Nanobody variants against a Rhodobacterales arginine transporter

The starting design is a nanobody that rests mainly on helices of its target, an arginine transporter from Rhodobacterales (possibly a single domain of it). All structures and outcomes here are computed predictions, untested by experiment.

Target sequence: MRAAILGLSLTLMLGGVAPAQADAIKRACIDSGRTGANYALCGCIQSVANQTLSRSEQRKAASFFAEPHRAQEVRQSDRASDERFWTRYRQFGAVAQNACS

Starting nanobody: QVQLVESGGGLVQPGGSLRLSCVASGTTEIFRWFQAMGWFRQAPGKEREGLSRITLGDGGGTSYSDSVKGRFTISRDNAKNTVYLQMNSLKPEDTAVYYCARGFLFRGSGVSYEYWGQGTQVTVSS

Here is the predicted structure of the unmutated complex.
Amino acid sequence: MRAAILGLSLTLMLGGVAPAQADAIKRACIDSGRTGANYALCGCIQSVANQTLSRSEQRKAASFFAEPHRAQEVRQSDRASDERFWTRYRQFGAVAQNACS
Amino acid sequence: QVQLVESGGGLVQPGGSLRLSCVASGTTEIFRWFQAMGWFRQAPGKEREGLSRITLGDGGGTSYSDSVKGRFTISRDNAKNTVYLQMNSLKPEDTAVYYCARGFLFRGSGVSYEYWGQGTQVTVSS
Repeated sequence: MRAAILGLSLTLMLGGVAPAQADAIKRACIDSGRTGANYALCGCIQSVANQTLSRSEQRKAASFFAEPHRAQEVRQSDRASDERFWTRYRQFGAVAQNACS
Repeated sequence: QVQLVESGGGLVQPGGSLRLSCVASGTTEIFRWFQAMGWFRQAPGKEREGLSRITLGDGGGTSYSDSVKGRFTISRDNAKNTVYLQMNSLKPEDTAVYYCARGFLFRGSGVSYEYWGQGTQVTVSS
């Protein structure tokens, strides 16, 4: 009985992971329709994001590619968490501009 | 990779005008919304002085130091990846090396300037 329960748990774990969430930046970059946004550039930017941002930070940053005006709210915020995020976002952008240009 | 090149400096008489250009290359266009460019100058024996700043994305704006407000005008042409400084009513005190810089916006009107040009000499003298 315990071995059958463990087997079901392993099956559920194998079936539960979707890699699409790991490419949030790349998808938003491509979907933005901006001049110069292409698979190679957006993939490079995603690779930099993997090195510089957490997954939750990548999801927040992905929204800026779709709606850049929302970034101004975070930039102008004096909440400590928004200040920390904006500092990391700037670092990400600087690395991406150097590596992917 | 990112390079900024100033041009348009030279010798001019007091009261004259010059237009400086700063051409950026190696930039990634999709970050322009979050970026700004600025003009700075440094005269011999003095600290570097910030003169003007322009955001590169839509909905942004310009700012000027009190020392140049009303005489200098910053502008941009994003299609040419170029920022300009129109300098009017030049005075001997404006003699300096002029630099352009580019960086990411942060809270308020500040910019984290990470890329700098080599500079162009402006001399205002009879």

Residues are numbered sequentially along each chain, without an antibody scheme, and every edit is to the binder. Its CDR1 lays Ile30, Phe31, Trp33 and Phe34 on a largely nonpolar target surface that includes Ile45, Phe65, Pro68 and Tyr89. Its CDR3 meets the target's charged Arg75, Glu83 and Arg90.

1. Does p.Arg32Tyr strengthen or weaken the complex? It is predicted to weaken it. Arg32 in CDR1 has no steady target contact, yet the tyrosine variant cannot be placed reliably, so the contacts offer no explanation.

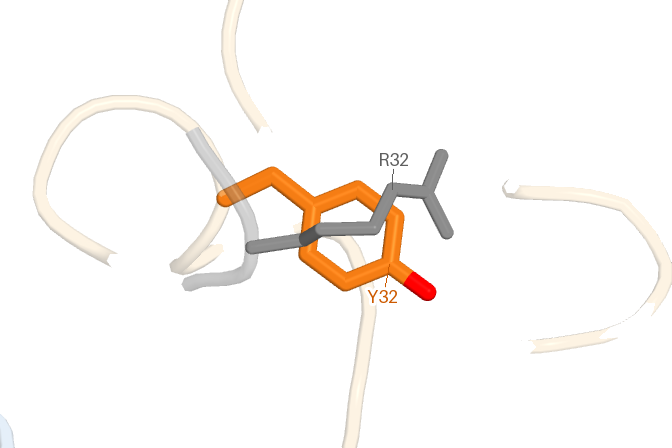
Close-up of p.Arg32Tyr, with the old side chain gray and the new one orange; target residues, blue in close-ups, are too distant to appear here. Dashes in these pictures mark polar contacts in a single prediction; some don't hold up in repeat predictions, and the text doesn't count them.

2. Would p.Phe31Met hurt the binder's grip? Yes, predicted binding weakens. Phe31 in CDR1 nestles among target Ile45, Phe65, Phe92, Gly93 and Ala96, whereas the methionine variant has no dependable pose. A flexible chain may fill this nonpolar site less well than a broad ring.

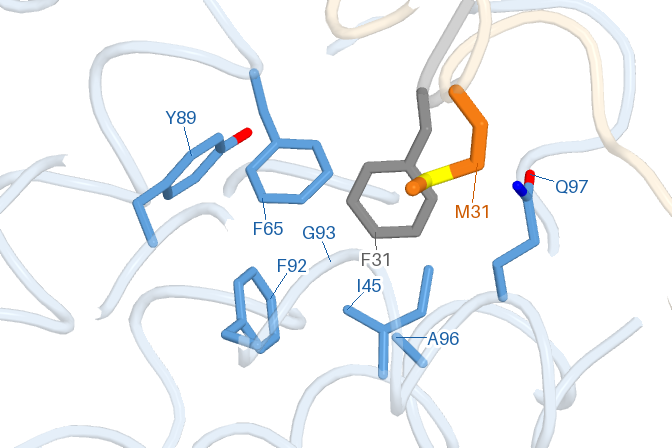
The p.Phe31Met variant laid onto the earlier pose, with target Ile45, Phe65, Phe92 and Ala96.

3. If the binder carried p.Ser112Tyr, would binding get stronger? No, it is expected to weaken. Ser112 in CDR3 only grazes target Arg90, and with tyrosine the binder's placement is uncertain. The position may favor a small side chain.

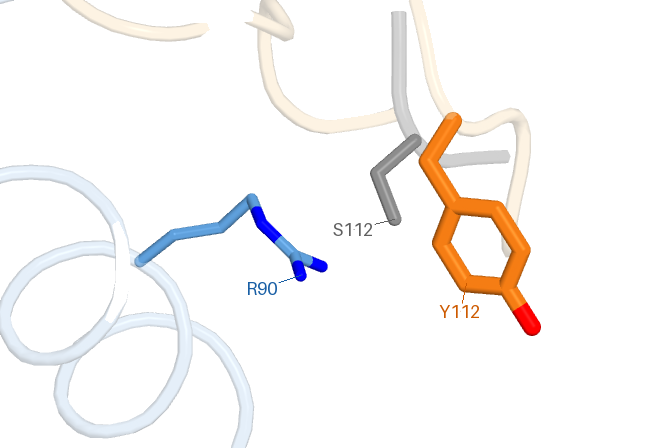
The p.Ser112Tyr edit beside target Arg90.

4. With p.Thr27Gln + p.Asp58Leu, is binding lost? Yes, modelled binding declines. Thr27 in CDR1 brushes target Gln97, and Asp58 in CDR2 brushes target Gln72. The variant has no reliable pose, and neither edit can be singled out.

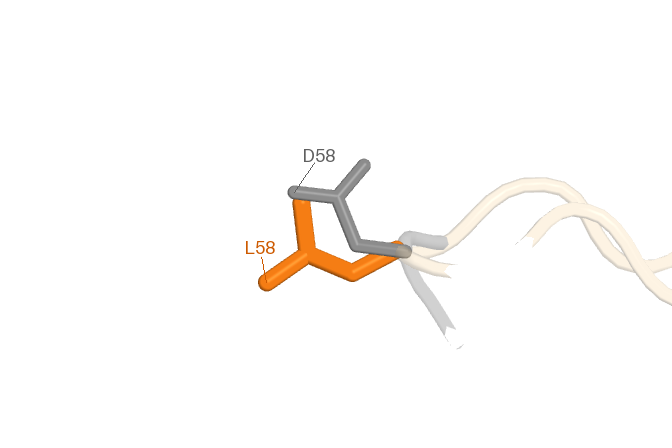
The p.Asp58Leu edit laid onto the earlier pose, with no target residue near enough to draw.

5. How does p.Phe106Glu compare with the best design so far? It is predicted to outperform it by a wide margin, and is carried forward. Phe106 in CDR3 leans on target Arg90; glutamate keeps that contact and adds a backbone hydrogen bond to target Arg75. A negative charge plausibly suits these two arginines, although no salt bridge appears at this step.

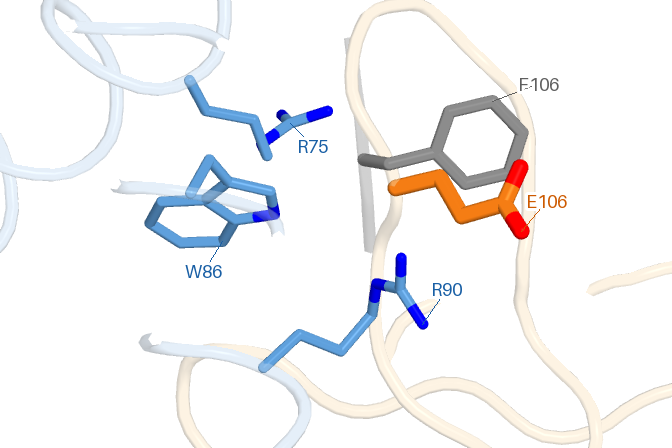
The p.Phe106Glu edit with target Arg75, Trp86 and Arg90.

6. Does p.Gly26Gln + p.Leu105Asp strengthen or weaken the complex? It greatly weakens the predicted complex. Gly26 in CDR1 and Leu105 in CDR3 make backbone hydrogen bonds to target Ser101 and Trp86 respectively, and the leucine lies against target Arg75. The variant cannot be positioned with confidence. Losing either glycine's flexibility or leucine's nonpolar bulk could be responsible.

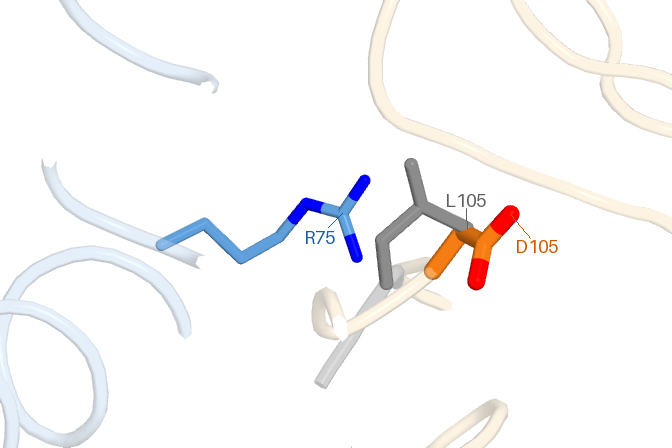
The p.Leu105Asp edit laid onto the earlier pose, with target Arg75.

7. Would p.Gln35His hurt the binder's grip? Yes, computed binding falls sharply. Gln35 in CDR1 hydrogen-bonds to target Gln97, which histidine hardly reaches. The shorter, stiffer side chain probably cannot place a polar group where the amide sits.

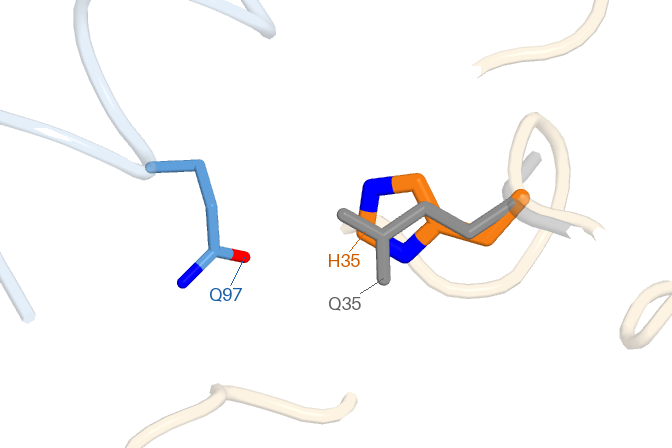
The p.Gln35His edit beside target Gln97.

8. If the binder carried p.Phe31Tyr + p.Gly108Gln, would binding get stronger? No, it is predicted to weaken. Binder Tyr31 gains hydrogen bonds to the backbone of target Ala96 and Cys100 but loses contact with target Gly93. In CDR3, Gln108 gives up glycine's backbone hydrogen bond to target Arg75. Either edit could carry the cost, and added hydrogen bonds evidently guarantee no gain.

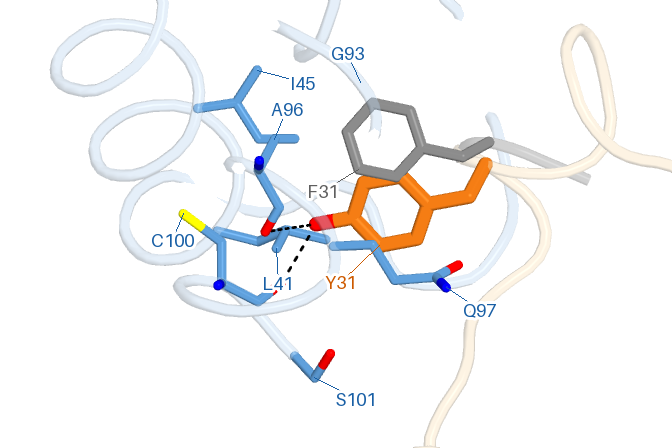
The p.Phe31Tyr edit with target Ile45, Gly93, Ala96, Gln97 and Cys100.

9. With p.Phe31Trp + p.Glu106Asp, is binding lost? No, predicted binding is about the same, and the pair is not carried forward. Binder Trp31 keeps phenylalanine's contacts and adds target Phe92, while binder Asp106 keeps glutamate's and adds a salt bridge to target Arg90. Preserving aromatic and acidic character seems sufficient, though opposite effects could be cancelling.

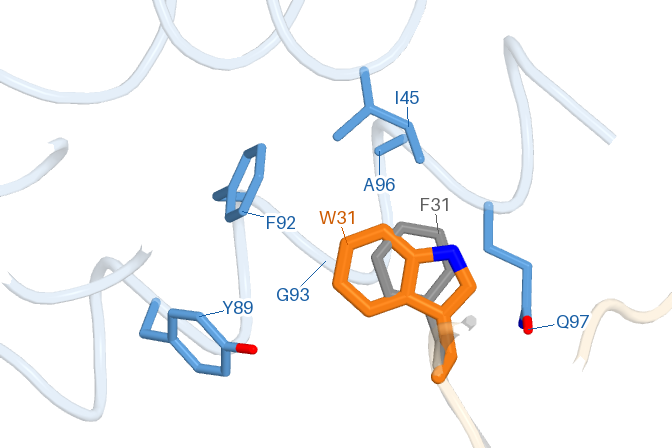
The p.Phe31Trp edit with target Ile45, Phe92, Gly93, Ala96 and Gln97.

10. How does p.Arg32Tyr, now alongside binder Glu106, compare with the best design so far? It is predicted to underperform it. Neither side chain holds a steady target contact. The cost may be indirect, since binder Phe31 loses target Gly93 and binder Trp33 loses target Ala71.

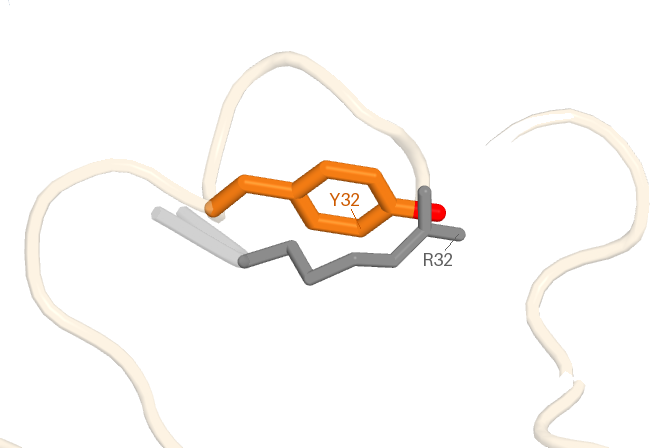
The p.Arg32Tyr edit, with no target residue near enough to draw.

11. Does p.Glu29Thr + p.Phe31Leu strengthen or weaken the complex? It weakens the modelled complex severely. In CDR1, Glu29 rests on target Thr35, whereas threonine hydrogen-bonds to that residue's backbone. Binder Leu31 retains target Ala96 but loses Ile45, Gly93 and Gln97. An underfilled site is a likely cause, although the edits are not tested separately.

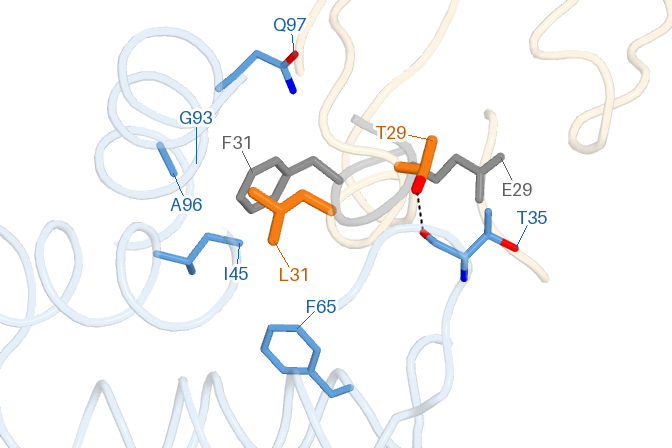
The p.Glu29Thr + p.Phe31Leu edits with target Thr35, Ile45, Gly93, Ala96 and Gln97.

12. Would p.Ser112Tyr hurt the grip now that the binder has Glu106? Yes, predicted binding weakens. Binder Ser112 here both touches and hydrogen-bonds to target Arg90. Tyrosine keeps the contact without the bond, perhaps because its hydroxyl sits too far out.

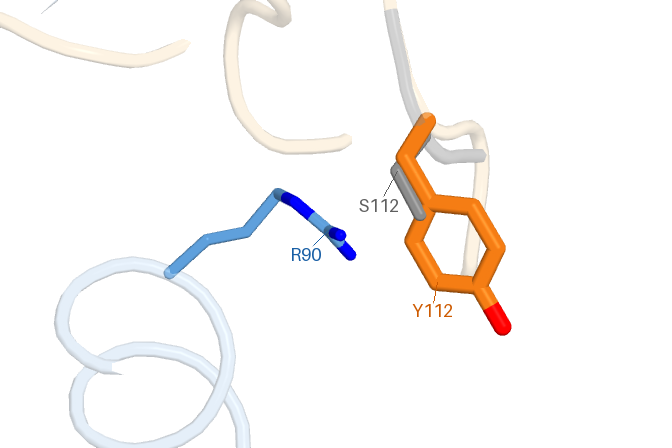
The p.Ser112Tyr edit beside target Arg90.

13. If the binder carried p.Ser112Glu, would binding get stronger? No, it is expected to weaken. Glutamate lies against target Arg90, but loses serine's hydrogen bond and forms no salt bridge. As with tyrosine, a longer side chain seems to fit poorly, even with a complementary charge.

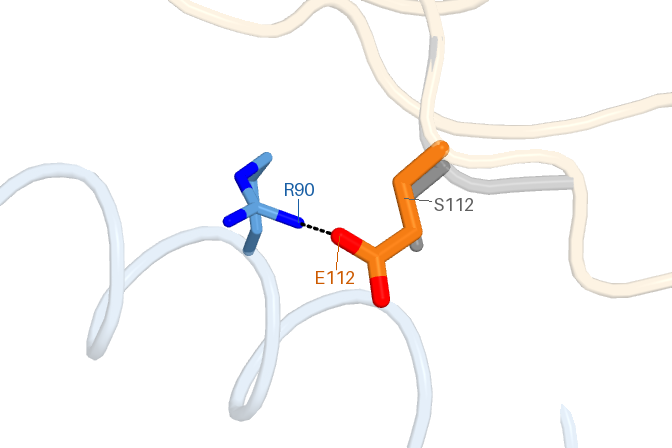
The p.Ser112Glu edit beside target Arg90.

14. With p.Phe34Met, is binding lost? No, predicted binding improves greatly, and the edit is carried forward. Phe34 in CDR1 contacts target Trp86 and Tyr89; methionine keeps both and also reaches target Arg90 and Gly93. Neighboring binder Trp33 gains target Arg34 and Phe65, plus a hydrogen bond to target Tyr89. A flexible nonpolar chain may let the loop settle more closely than a rigid ring allows.

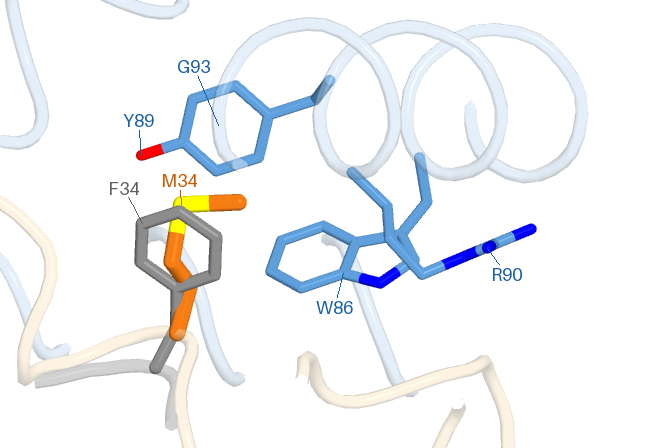
The p.Phe34Met edit with target Trp86, Tyr89, Arg90 and Gly93.

15. How does p.Arg32Tyr + p.Gly108Tyr compare with the best design so far? It is predicted to outperform it, and both edits are kept. Binder Tyr32 rests on target Pro68, where arginine has no steady partner, and binder Tyr108 preserves the backbone hydrogen bond to target Arg75. Aromatic rings often stack well on proline, but p.Arg32Tyr alone does worse in steps 1 and 10. The gain could come from binder Tyr108, from the pair, or from Tyr32 suiting a loop that now holds Met34.

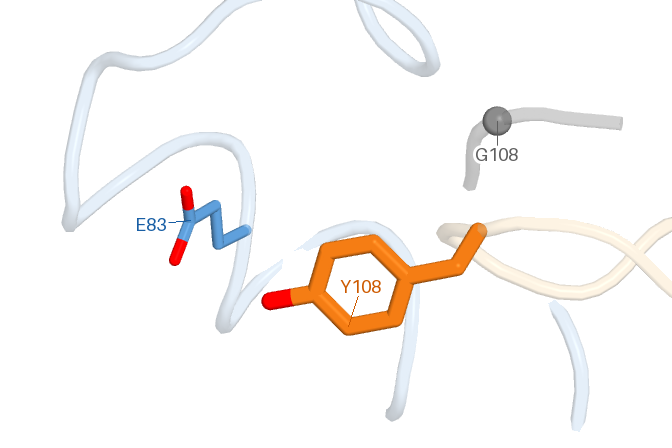
The p.Gly108Tyr edit with target Glu83.

16. Does p.Thr27Phe strengthen or weaken the complex? It is predicted to weaken it. Thr27 in CDR1 hydrogen-bonds to target Gln97 through both backbone and side chain, and touches target Ser101. Phenylalanine merely leans on Gln97, and the binder's framework residues Gln1 and Val2 lose their contacts there. The ring probably disrupts a compact polar network.

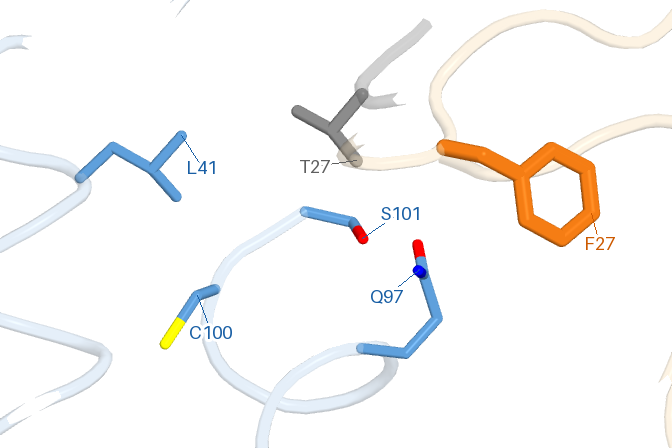
The p.Thr27Phe edit with target Leu41, Gln97, Cys100 and Ser101.

The best design overall comes from step 15. It carries p.Arg32Tyr + p.Phe34Met + p.Phe106Glu + p.Gly108Tyr and is predicted to bind far better than the start, with a confidently modelled interface.

Final nanobody: QVQLVESGGGLVQPGGSLRLSCVASGTTEIFYWMQAMGWFRQAPGKEREGLSRITLGDGGGTSYSDSVKGRFTISRDNAKNTVYLQMNSLKPEDTAVYYCARGFLERYSGVSYEYWGQGTQVTVSS

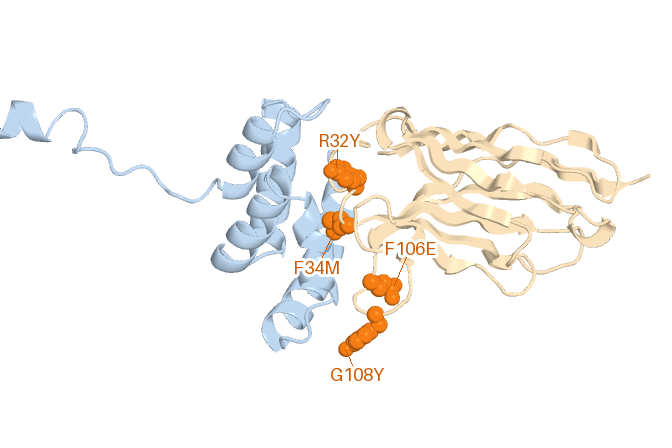
The whole final complex, with the target pale blue, the binder pale orange and side chains that differ from the start as orange spheres.

The predictions favor a binder whose CDR1 covers the target's nonpolar surface with Ile30, a large aromatic ring at 31, Trp33 and a flexible methionine at 34. Beside these, binder Thr27 and Gln35 supply hydrogen bonds to target Gln97. In CDR3, they favor an acidic residue at 106 near target Arg75 and Arg90, with binder Phe104 and Leu105 providing packing and binder Arg107 pairing with target Glu83. Tyrosines at binder positions 32 and 108 are supported only together, alongside Met34.

The predictions argue against methionine at binder position 31, phenylalanine at 27, histidine at 35, and tyrosine or glutamate at 112. Leucine or tyrosine at 31, aspartate at 105 and glutamine at 108 also warrant caution, though each is seen only with a second edit.